Student: Let's start with the target: a putative Se/S carrier protein-like domain-containing protein from Clostridia, possibly one domain of a longer chain. The binder is an antibody Fv with a heavy chain (HC) and a light chain (LC).
Target: MYENCKRERHTQLVISFKNTTAAMEMESRAKSENIYGRIIPLPSKISAGCGLAWKTEPDMRNETINFMQKEKIQWDAVYELDLF
Starting binder: VH: QVQLVQSGAEVKKPGASVKVSCKASGYTFTSGSMHWVRQAPGQGLEWMGTIYAYNGRTNYAQKFQGRVSMTRDTSTSTVYMELSSLRYEDTAVYYCARENLERLSEGLYLFINALAYWGQGTLVTVSS VL: QSVLTQPASVSGSPGQSITISCTGTSSDDGDLNFVSWYQQHPGKAPKLMIYEVSKRPSGVSSRFSGSKSGNTASLTISGLQAEDEADYYCFSDASPKTRVFGGGTKLTVL

Structure prediction before any mutation:
């Protein structure tokens, strides 16, 4: 099967933060340490946390959480959801 | 309701391999990961490894690296654990166990970092 | 290599409170923010009692509570009852390197 258009839903890992400062710290330190993922607006389905979240792949969960723990970044919760 | 149903008890000779299955139901199989945990008679729980159902990526405890293989079949919602080069000390009950994924709404799951759902266990006996 | 150390046994009388400890070997690799506790009766699969240090799943008695201080997590059982007699295990899942069960603690209710 050829791939021409990526319209399929894709399961993503989304990590919410306790506050905006934590989200900004994650963005800065992840960039300097080449941690896979990026900051996104908090998906509207998620009603807790600040308005920013970290998006990455589901199999990056342990690496990402270990990084946040090591850097003492105040994350809130880990979610899995389907995004386009 | 989440259910994990494992294959039946097995008796194997030293040097053989065993493949234990764990059929999952009651949740989106490709969400989260499945863990394998064993318990030798009279002993504690021992984590063996995990397989992420979405992409089949595995992580094995160092002790089992090279002897264990975990696979999944998304069409039957089943994970497998194969342990090769069996020894007498591999006699144990083998459990599959799943991380808790709380469904908050359609397509949204909260990871709860704990093994909330366990299979009934599969006794593997290694004897000559 | 990561290790979680638990006492081999603890005991208490009905109505008392007891605490089971779970101590990691390294603070850098043994972050206990993802400690969970499991109860196991003979011949049965383990049952989740506490997750993420101190959170209790639905259906678990409020007599069970968890905490941590430094490199030690603790499970506390108040108002001991006969059915609490079981083996108890801590488990860390903060990273692949720290994915380990404690050695287990046999709780006897006298």
Where does the binder sit?

Tutor: On a face built from a helix, a strand and nearby loops. The helix runs through target Pro58, Asp59, Arg61, Glu63, Ile65 and Gln69; the strand runs from Ala77 to Asp82; Lys45, Ile46 and Trp75 lie in loops. It mixes greasy patches with many acids and a few bases. At the start, HC Arg57 forms a salt bridge with target Asp59, HC Glu99 forms one with target Arg61, HC Leu108 packs among Lys45, Ile46, Tyr79 and Leu81, and LC Phe34 packs on Ile65 and Trp75. Residues are numbered straight along each chain. All structures here are modelled, and every verdict on binding is a prediction computed from the modelled interface, not a measurement.

Student: The first step pairs HC Phe111 to Tyr, in CDR-H3, with LC Arg99 to Gln, in CDR-L3. Would you expect these edits to destabilise the complex?

Tutor: No, the complex is predicted to be more stable, and the pair becomes the incumbent. HC Phe111 packs on target Val78 and shares a backbone-to-backbone hydrogen bond with it. Tyr111 keeps both and also packs on target Arg61. LC Arg99 sat near Arg61, a like charge; Gln99 is neutral and only grazes target Asn62. Relief of that repulsion may help, but the two edits came together, so neither can take the credit.

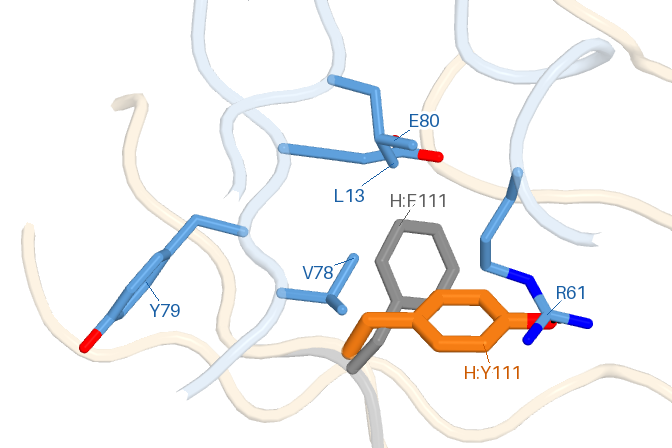
HC Phe111 to Tyr, old side chain gray and new one orange, with target Leu13, Arg61, Val78, Tyr79 and Glu80 in blue. Throughout, dashed lines are the polar contacts of just the one model drawn; the description keeps to bonds found in a majority of the models.

Student: Next is HC Ser31 to Val, in CDR-H1. Does it weaken or strengthen the binder's grip on the target?

Tutor: It strengthens it, by prediction, and Val31 joins the incumbent. Ser31 made only marginal contact with target Glu80, whereas Val31 packs against it. This edit was made alone, so the gain belongs to it. A plausible reason is that the larger, less polar side chain fills more space beside Glu80.

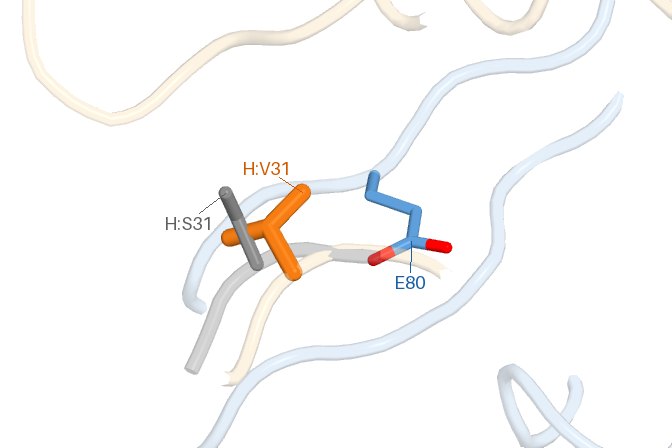
HC Ser31 to Val, with target Glu80.

Student: At the same position, could you check whether HC Val31 to Glu gives the target a stronger partner than the incumbent?

Tutor: No, a far weaker one is predicted, so Val31 stays. Val31's packing on target Glu80 disappears, and Glu31 finds no lasting contact of its own. HC Tyr54 also loses a hydrogen bond to target Asp59. The likely problem is charge: an acid has been placed in a neighbourhood that is already acidic.

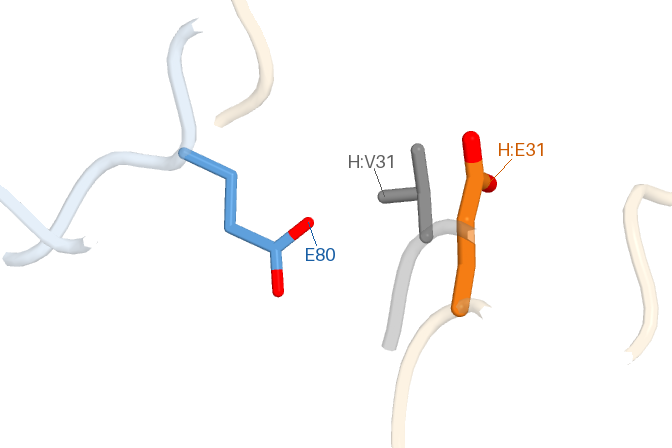
HC Val31 to Glu, with target Glu80.

Student: Describe the binding consequence of the HC Asn55 to Tyr variant, in CDR-H2.

Tutor: Decline, and a large one by prediction; the incumbent keeps Asn55. Asn55 hydrogen-bonds to target Asp59. Tyr55 gives that up for a hydrogen bond to target Glu57. Meanwhile its neighbour, HC Tyr54, loses its hydrogen bonds to Glu57 and Asp59 and its packing on Pro58. The inference is that the small, polar Asn suits this spot and a bulky ring disturbs the loop around it.

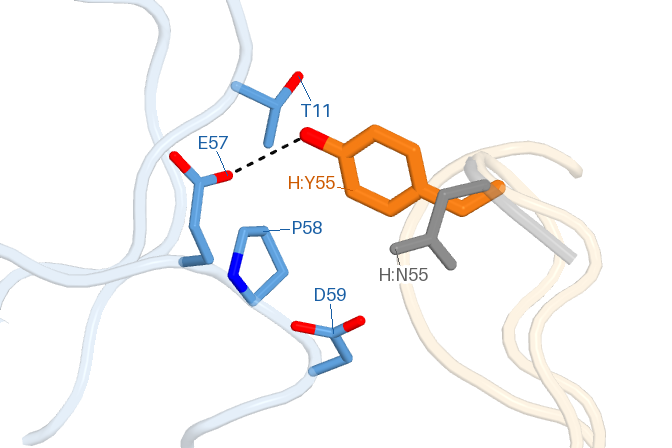
HC Asn55 to Tyr, with target Thr11, Glu57, Pro58 and Asp59.

Student: What is the impact of HC Tyr109 to Arg, in CDR-H3, on binding strength?

Tutor: Binding strength is predicted to decrease, so Tyr109 stays. That is surprising on paper. Both residues keep the backbone-to-backbone hydrogen bond with target Glu80, and Arg109 adds salt bridges to Glu80 and Asp82. The one listed loss is a hydrogen bond from HC Tyr54 to target Asp59. The contacts don't really explain the result; it does show that new salt bridges need not bring a predicted gain.

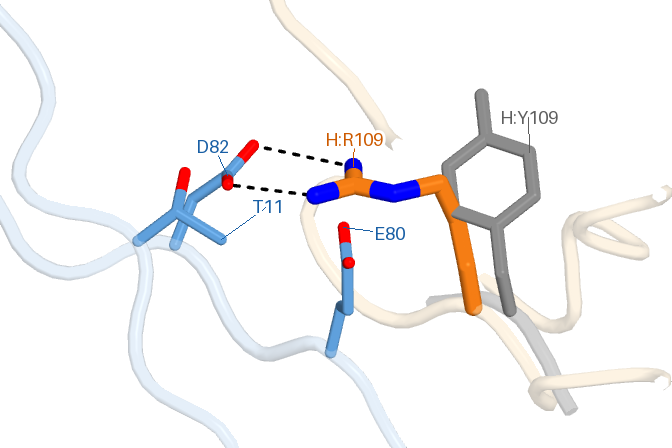
HC Tyr109 to Arg, with target Thr11, Glu80 and Asp82.

Student: Now HC Tyr111 to Asp together with LC Asn33 to Ser, in CDR-L1. Would you expect that pair to destabilise the complex?

Tutor: Probably yes, though the prediction carries some doubt. The incumbent stands. Tyr111 hydrogen-bonds to target Arg61 and packs on Arg61 and Val78. Asp111 still packs there and gains a salt bridge with Arg61, but it also brings a negative charge close to target Glu80, which may offset the benefit. On the light chain, Asn33 packs on target Gln69, while the smaller Ser33 hardly reaches it. The two effects can't be separated.

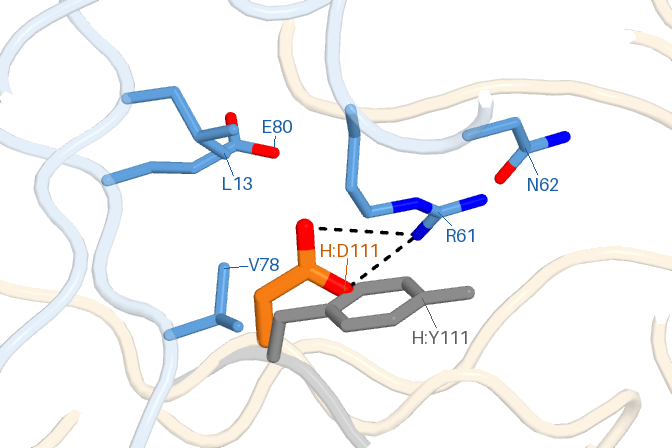
HC Tyr111 to Asp, with target Leu13, Arg61, Asn62, Val78 and Glu80.

Student: Does HC Tyr52 to Met, in CDR-H2, combined with HC Leu108 to Tyr, in CDR-H3, weaken or strengthen the grip?

Tutor: Neither; the predicted grip is about the same, and the incumbent is unchanged. Met52 packs on target Pro58 and Asp59 just as Tyr52 did. Tyr108 keeps Leu108's contacts with Lys45, Ile46 and Leu81, gives up Tyr79, and reaches Pro43 and Leu83. Elsewhere, HC Glu106 loses its backbone hydrogen bond to target Lys45. As a pair, these swaps suggest that large, uncharged side chains can serve at both positions.

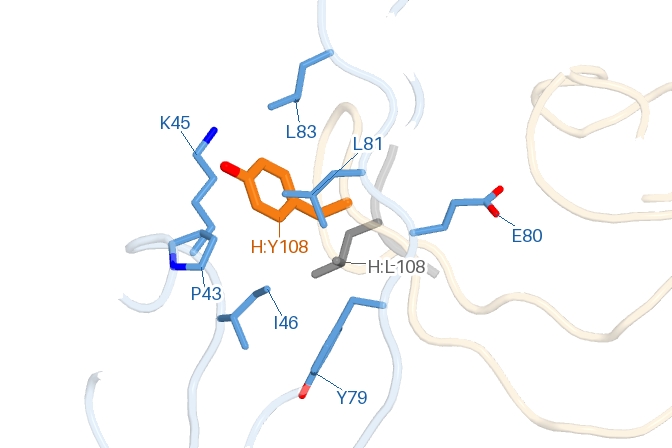
HC Leu108 to Tyr, with target Pro43, Lys45, Ile46, Tyr79, Glu80, Leu81 and Leu83.

Student: Could you check whether HC Tyr54 to Lys, also in CDR-H2, makes a stronger partner than the incumbent?

Tutor: No, an equivalent one is predicted, so Tyr54 is retained. Tyr54 hydrogen-bonds to target Glu57 and Asp59 and packs on Pro58 and Asp59. Lys54 leaves all that and instead hydrogen-bonds to and packs on target Thr11. HC Tyr52 picks up a hydrogen bond to Glu80, and HC Tyr111 packs on Leu13 and Tyr79. These new contacts may make up for the old ones.

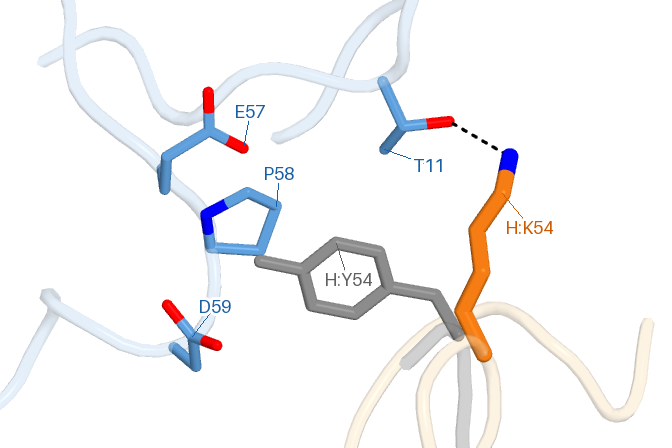
HC Tyr54 to Lys, with target Thr11, Glu57, Pro58 and Asp59.

Student: What is the binding consequence of the HC Gly107 to Ile variant, in CDR-H3?

Tutor: Decline, again a large one in the prediction, and Gly107 remains. Gly107 lies lightly against target Lys45, Glu80, Leu81 and Asp82. Ile107 packs on Lys45 and forms a backbone-to-backbone hydrogen bond with Asp82, yet HC Glu106 loses its backbone hydrogen bond to Lys45 and LC Phe34 no longer packs on Gln69. The likely cause is bulk, in a place where glycine has no side chain to fit in.

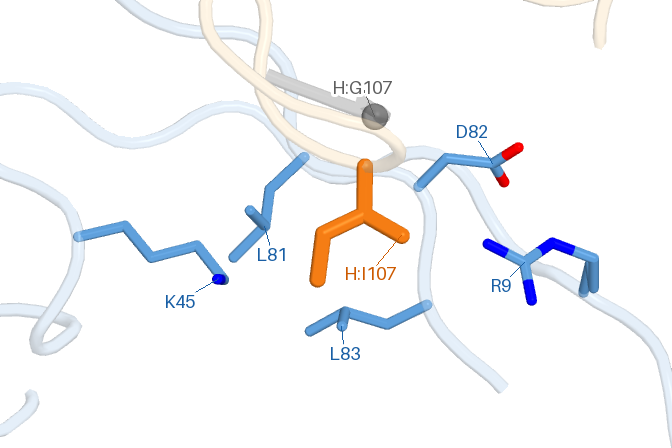
HC Gly107 to Ile, with target Arg9, Lys45, Leu81, Asp82 and Leu83.

Student: What about HC Tyr111 to Asn with LC Phe34 to Arg, in CDR-L1? What is their impact on binding strength?

Tutor: Binding strength is predicted to be about the same, and neither edit is carried forward. Asn111 reproduces Tyr111's contacts: the hydrogen bond to target Arg61, the packing on Arg61 and Val78, and the backbone pairing with Val78. LC Phe34 packs on Ile65, Gln69 and Trp75. Arg34 keeps only Ile65, adds a hydrogen bond to Asn62, and sits near the like-charged Arg61. The pair breaks even, but that doesn't prove each edit is neutral alone.

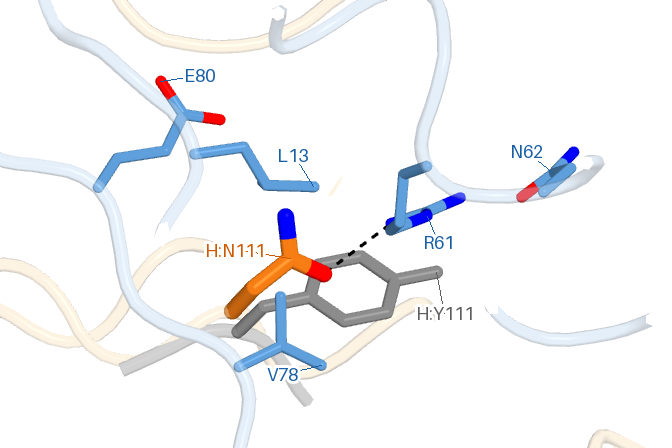
HC Tyr111 to Asn, with target Leu13, Arg61, Asn62, Val78 and Glu80.

Student: Would you expect HC Val31 to Lys plus LC Phe34 to Trp to destabilise the complex?

Tutor: No, predicted stability stays about the same, and the incumbent holds. Val31 packs on target Glu80; Lys31 trades that for a salt bridge with Asp82 and a hydrogen bond to Thr11. Trp34 keeps Phe34's packing on Ile65 and Trp75 but loses Gln69. A positive charge at HC 31 at least suits the acids nearby, unlike the Glu tried earlier, though here it came with a second edit.

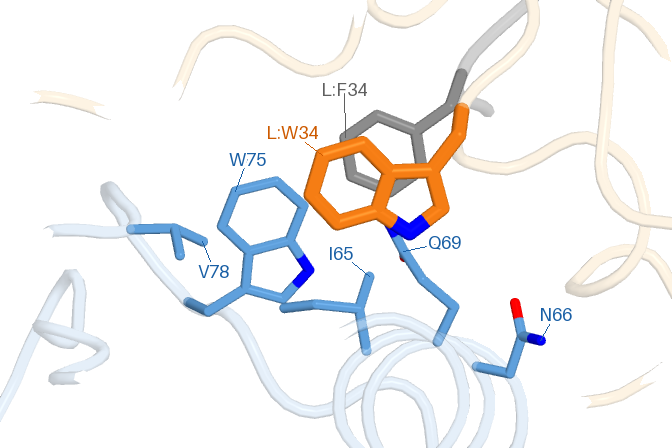
LC Phe34 to Trp, with target Ile65, Asn66, Gln69, Trp75 and Val78.

Student: Does HC Leu108 to Lys, joined with LC Asp93 to Ala, in CDR-L3, weaken or strengthen the grip?

Tutor: It weakens it greatly, by prediction, so both original residues stay. Leu108 packs on target Lys45, Ile46, Tyr79 and Leu81; the model cannot place Lys108 reliably. LC Asp93 hydrogen-bonds to target Asn66, and Ala93 has no dependable placement either. A charged side chain replacing a greasy one, close to the like-charged Lys45, is a reasonable suspect, but the lost Asp93 contact may share the blame.

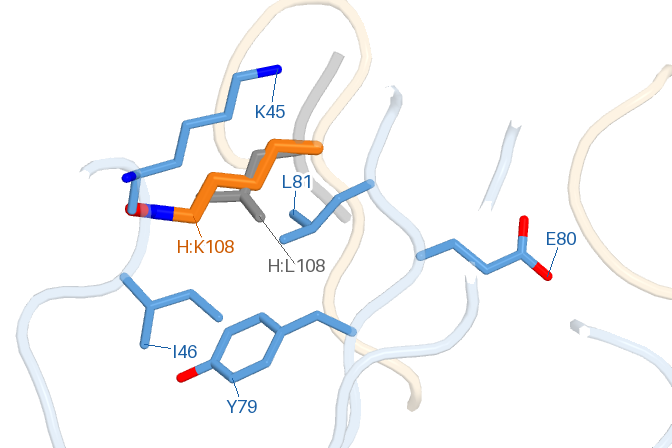
HC Leu108 to Lys, with target Lys45, Ile46, Tyr79, Glu80 and Leu81.

Student: Could you check whether LC Gly30 to His, in CDR-L1, with LC Pro96 to Ser, in CDR-L3, gives a stronger partner than the incumbent?

Tutor: Yes, a stronger partner is predicted, and both edits join the incumbent. Gly30 only skims target Gln69, while His30 packs on it. Ser96 packs on target Glu63, as Pro96 did. HC Gly107 also gains a backbone-to-backbone hydrogen bond with Asp82. The added side chain at 30 may contribute, but the edits were not tested apart.

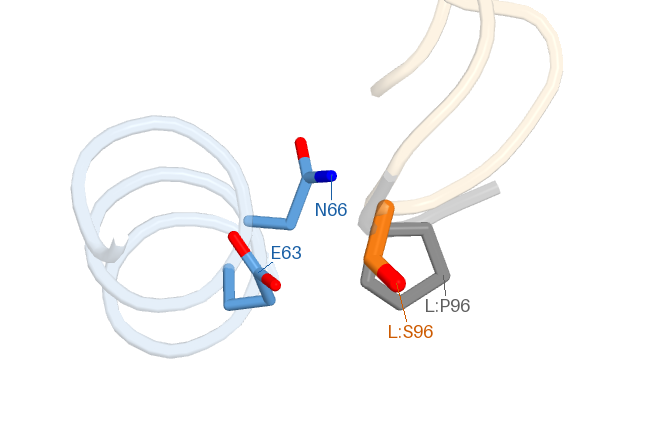
LC Pro96 to Ser, with target Glu63 and Asn66.

Student: Describe the binding consequence of the variant with HC Thr28 to Ser, in CDR-H1, and LC Ser95 to Asp, in CDR-L3.

Tutor: None, or nearly so, in the prediction; the incumbent is unchanged. HC position 28 has no lasting target contact with either residue. LC Ser95 scarcely meets target Asn66, and Asp95 doesn't hold on to it. HC Gly32 gains a backbone hydrogen bond to Glu80, with no visible benefit. Edits this far from the target have little direct contact to change.

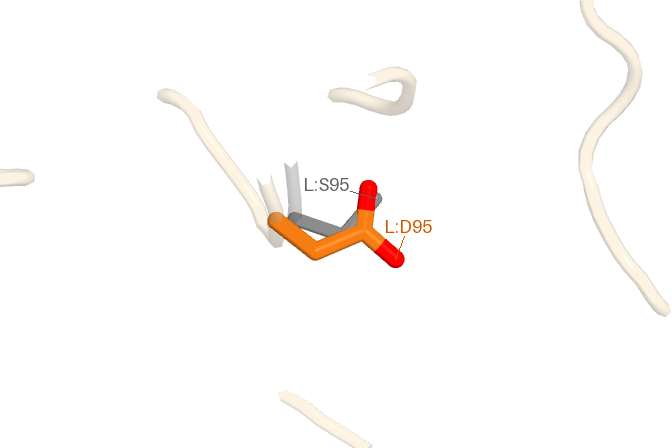
LC Ser95 to Asp, with no target residue close enough to be drawn.

Student: Identify the impact on binding strength of HC Tyr52 to Asp with HC Gly107 to Lys.

Tutor: Binding strength is predicted to fall sharply, so the incumbent keeps Tyr52 and Gly107. Tyr52 packs on target Pro58 and Asp59; Asp52 merely brushes Asp59 and Asn62. Gly107's backbone pairing with Asp82 is lost with Lys107. HC Tyr54 also drops contacts with His10, Glu57 and Pro58. A small acid beside acidic Asp59 looks unfavourable, as does bulk at 107, but their shares can't be divided.

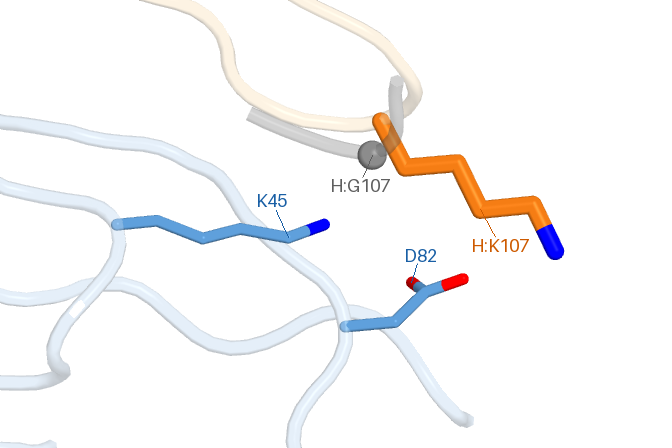
HC Gly107 to Lys, with target Lys45 and Asp82.

Student: And HC Asn100 to Trp, in CDR-H3: would you expect it to destabilise the complex?

Tutor: No, the complex is predicted to be more stable, and Trp100 enters the incumbent. Neither Asn100 nor Trp100 has a steady contact with the target. The one listed gain is a backbone hydrogen bond from HC Gly32 to target Glu80, and that same gain brought no benefit with the Thr28 and Ser95 edits. The contacts therefore leave this improvement unexplained.

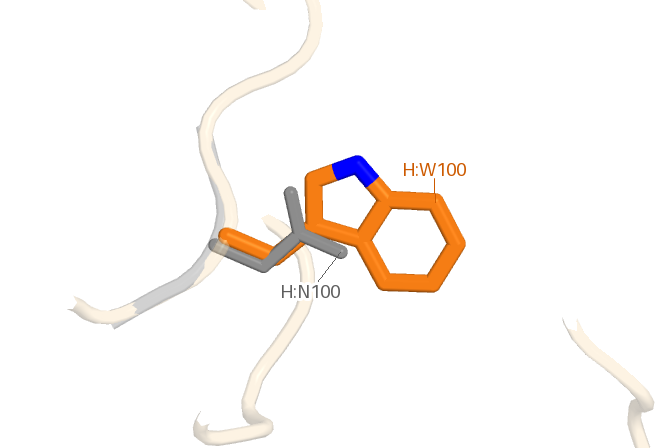
HC Asn100 to Trp, with no target residue close enough to be drawn.

Student: So which design is best overall, and how does it compare with the start?

Tutor: The last incumbent, predicted to be far better than the start. It carries HC Ser31 to Val, Asn100 to Trp and Phe111 to Tyr, and LC Gly30 to His, Pro96 to Ser and Arg99 to Gln. Whether it really binds is unknown.
Final binder: VH: QVQLVQSGAEVKKPGASVKVSCKASGYTFTVGSMHWVRQAPGQGLEWMGTIYAYNGRTNYAQKFQGRVSMTRDTSTSTVYMELSSLRYEDTAVYYCAREWLERLSEGLYLYINALAYWGQGTLVTVSS VL: QSVLTQPASVSGSPGQSITISCTGTSSDDHDLNFVSWYQQHPGKAPKLMIYEVSKRPSGVSSRFSGSKSGNTASLTISGLQAEDEADYYCFSDASSKTQVFGGGTKLTVL

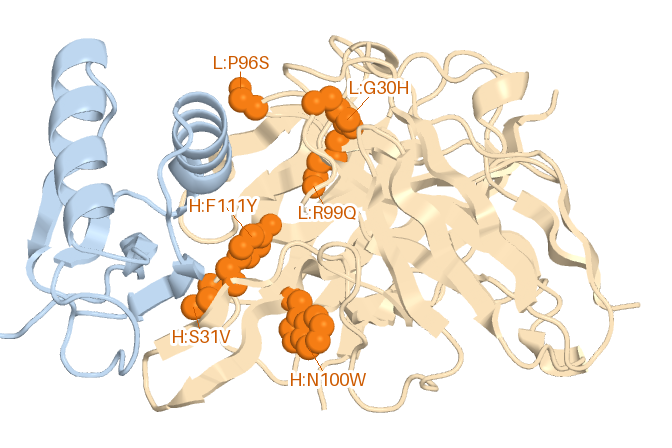
The whole final complex, target pale blue and binder pale orange, with the side chains that differ from the start as orange spheres.

Student: What, then, does this target want from a binder?

Tutor: The predictions favor matching each part of the surface. Around target Lys45, Tyr79 and Leu81, they favor a large, uncharged side chain at HC 108: Leu serves, Tyr was tolerated in a pair, and Lys came with a steep loss, also in a pair. Next to it, HC 107 should stay Gly, since Ile alone was costly and Lys fared badly in company.

Near the acids Glu80 and Asp82, HC 31 favors Val; Lys was tolerated alongside another edit, while Glu is to be avoided. Yet positive charge is no cure-all, because Arg at HC 109 did worse than Tyr.

By Pro58 and Asp59, keep the small, polar Asn at HC 55 and a side chain that packs at HC 52, where Tyr or Met can serve and Asp is suspect. HC 54 is more forgiving, with Tyr and Lys equivalent. HC Arg57, never varied, holds salt bridges to Asp59 and Glu63 in the final model.

At Arg61, HC Glu99 supplies a salt bridge, also untested by change. HC 111 favors Tyr, perhaps with room for Asn, while Asp is doubtful. On the light chain, an aromatic at 34 packs well on Ile65 and Trp75, though even Arg was tolerated in a pair, and neutral Gln at 99 avoids crowding Arg61 with like charge. The broad advice is to pack the greasy patches, keep acids away from acids, and leave the tight spots small.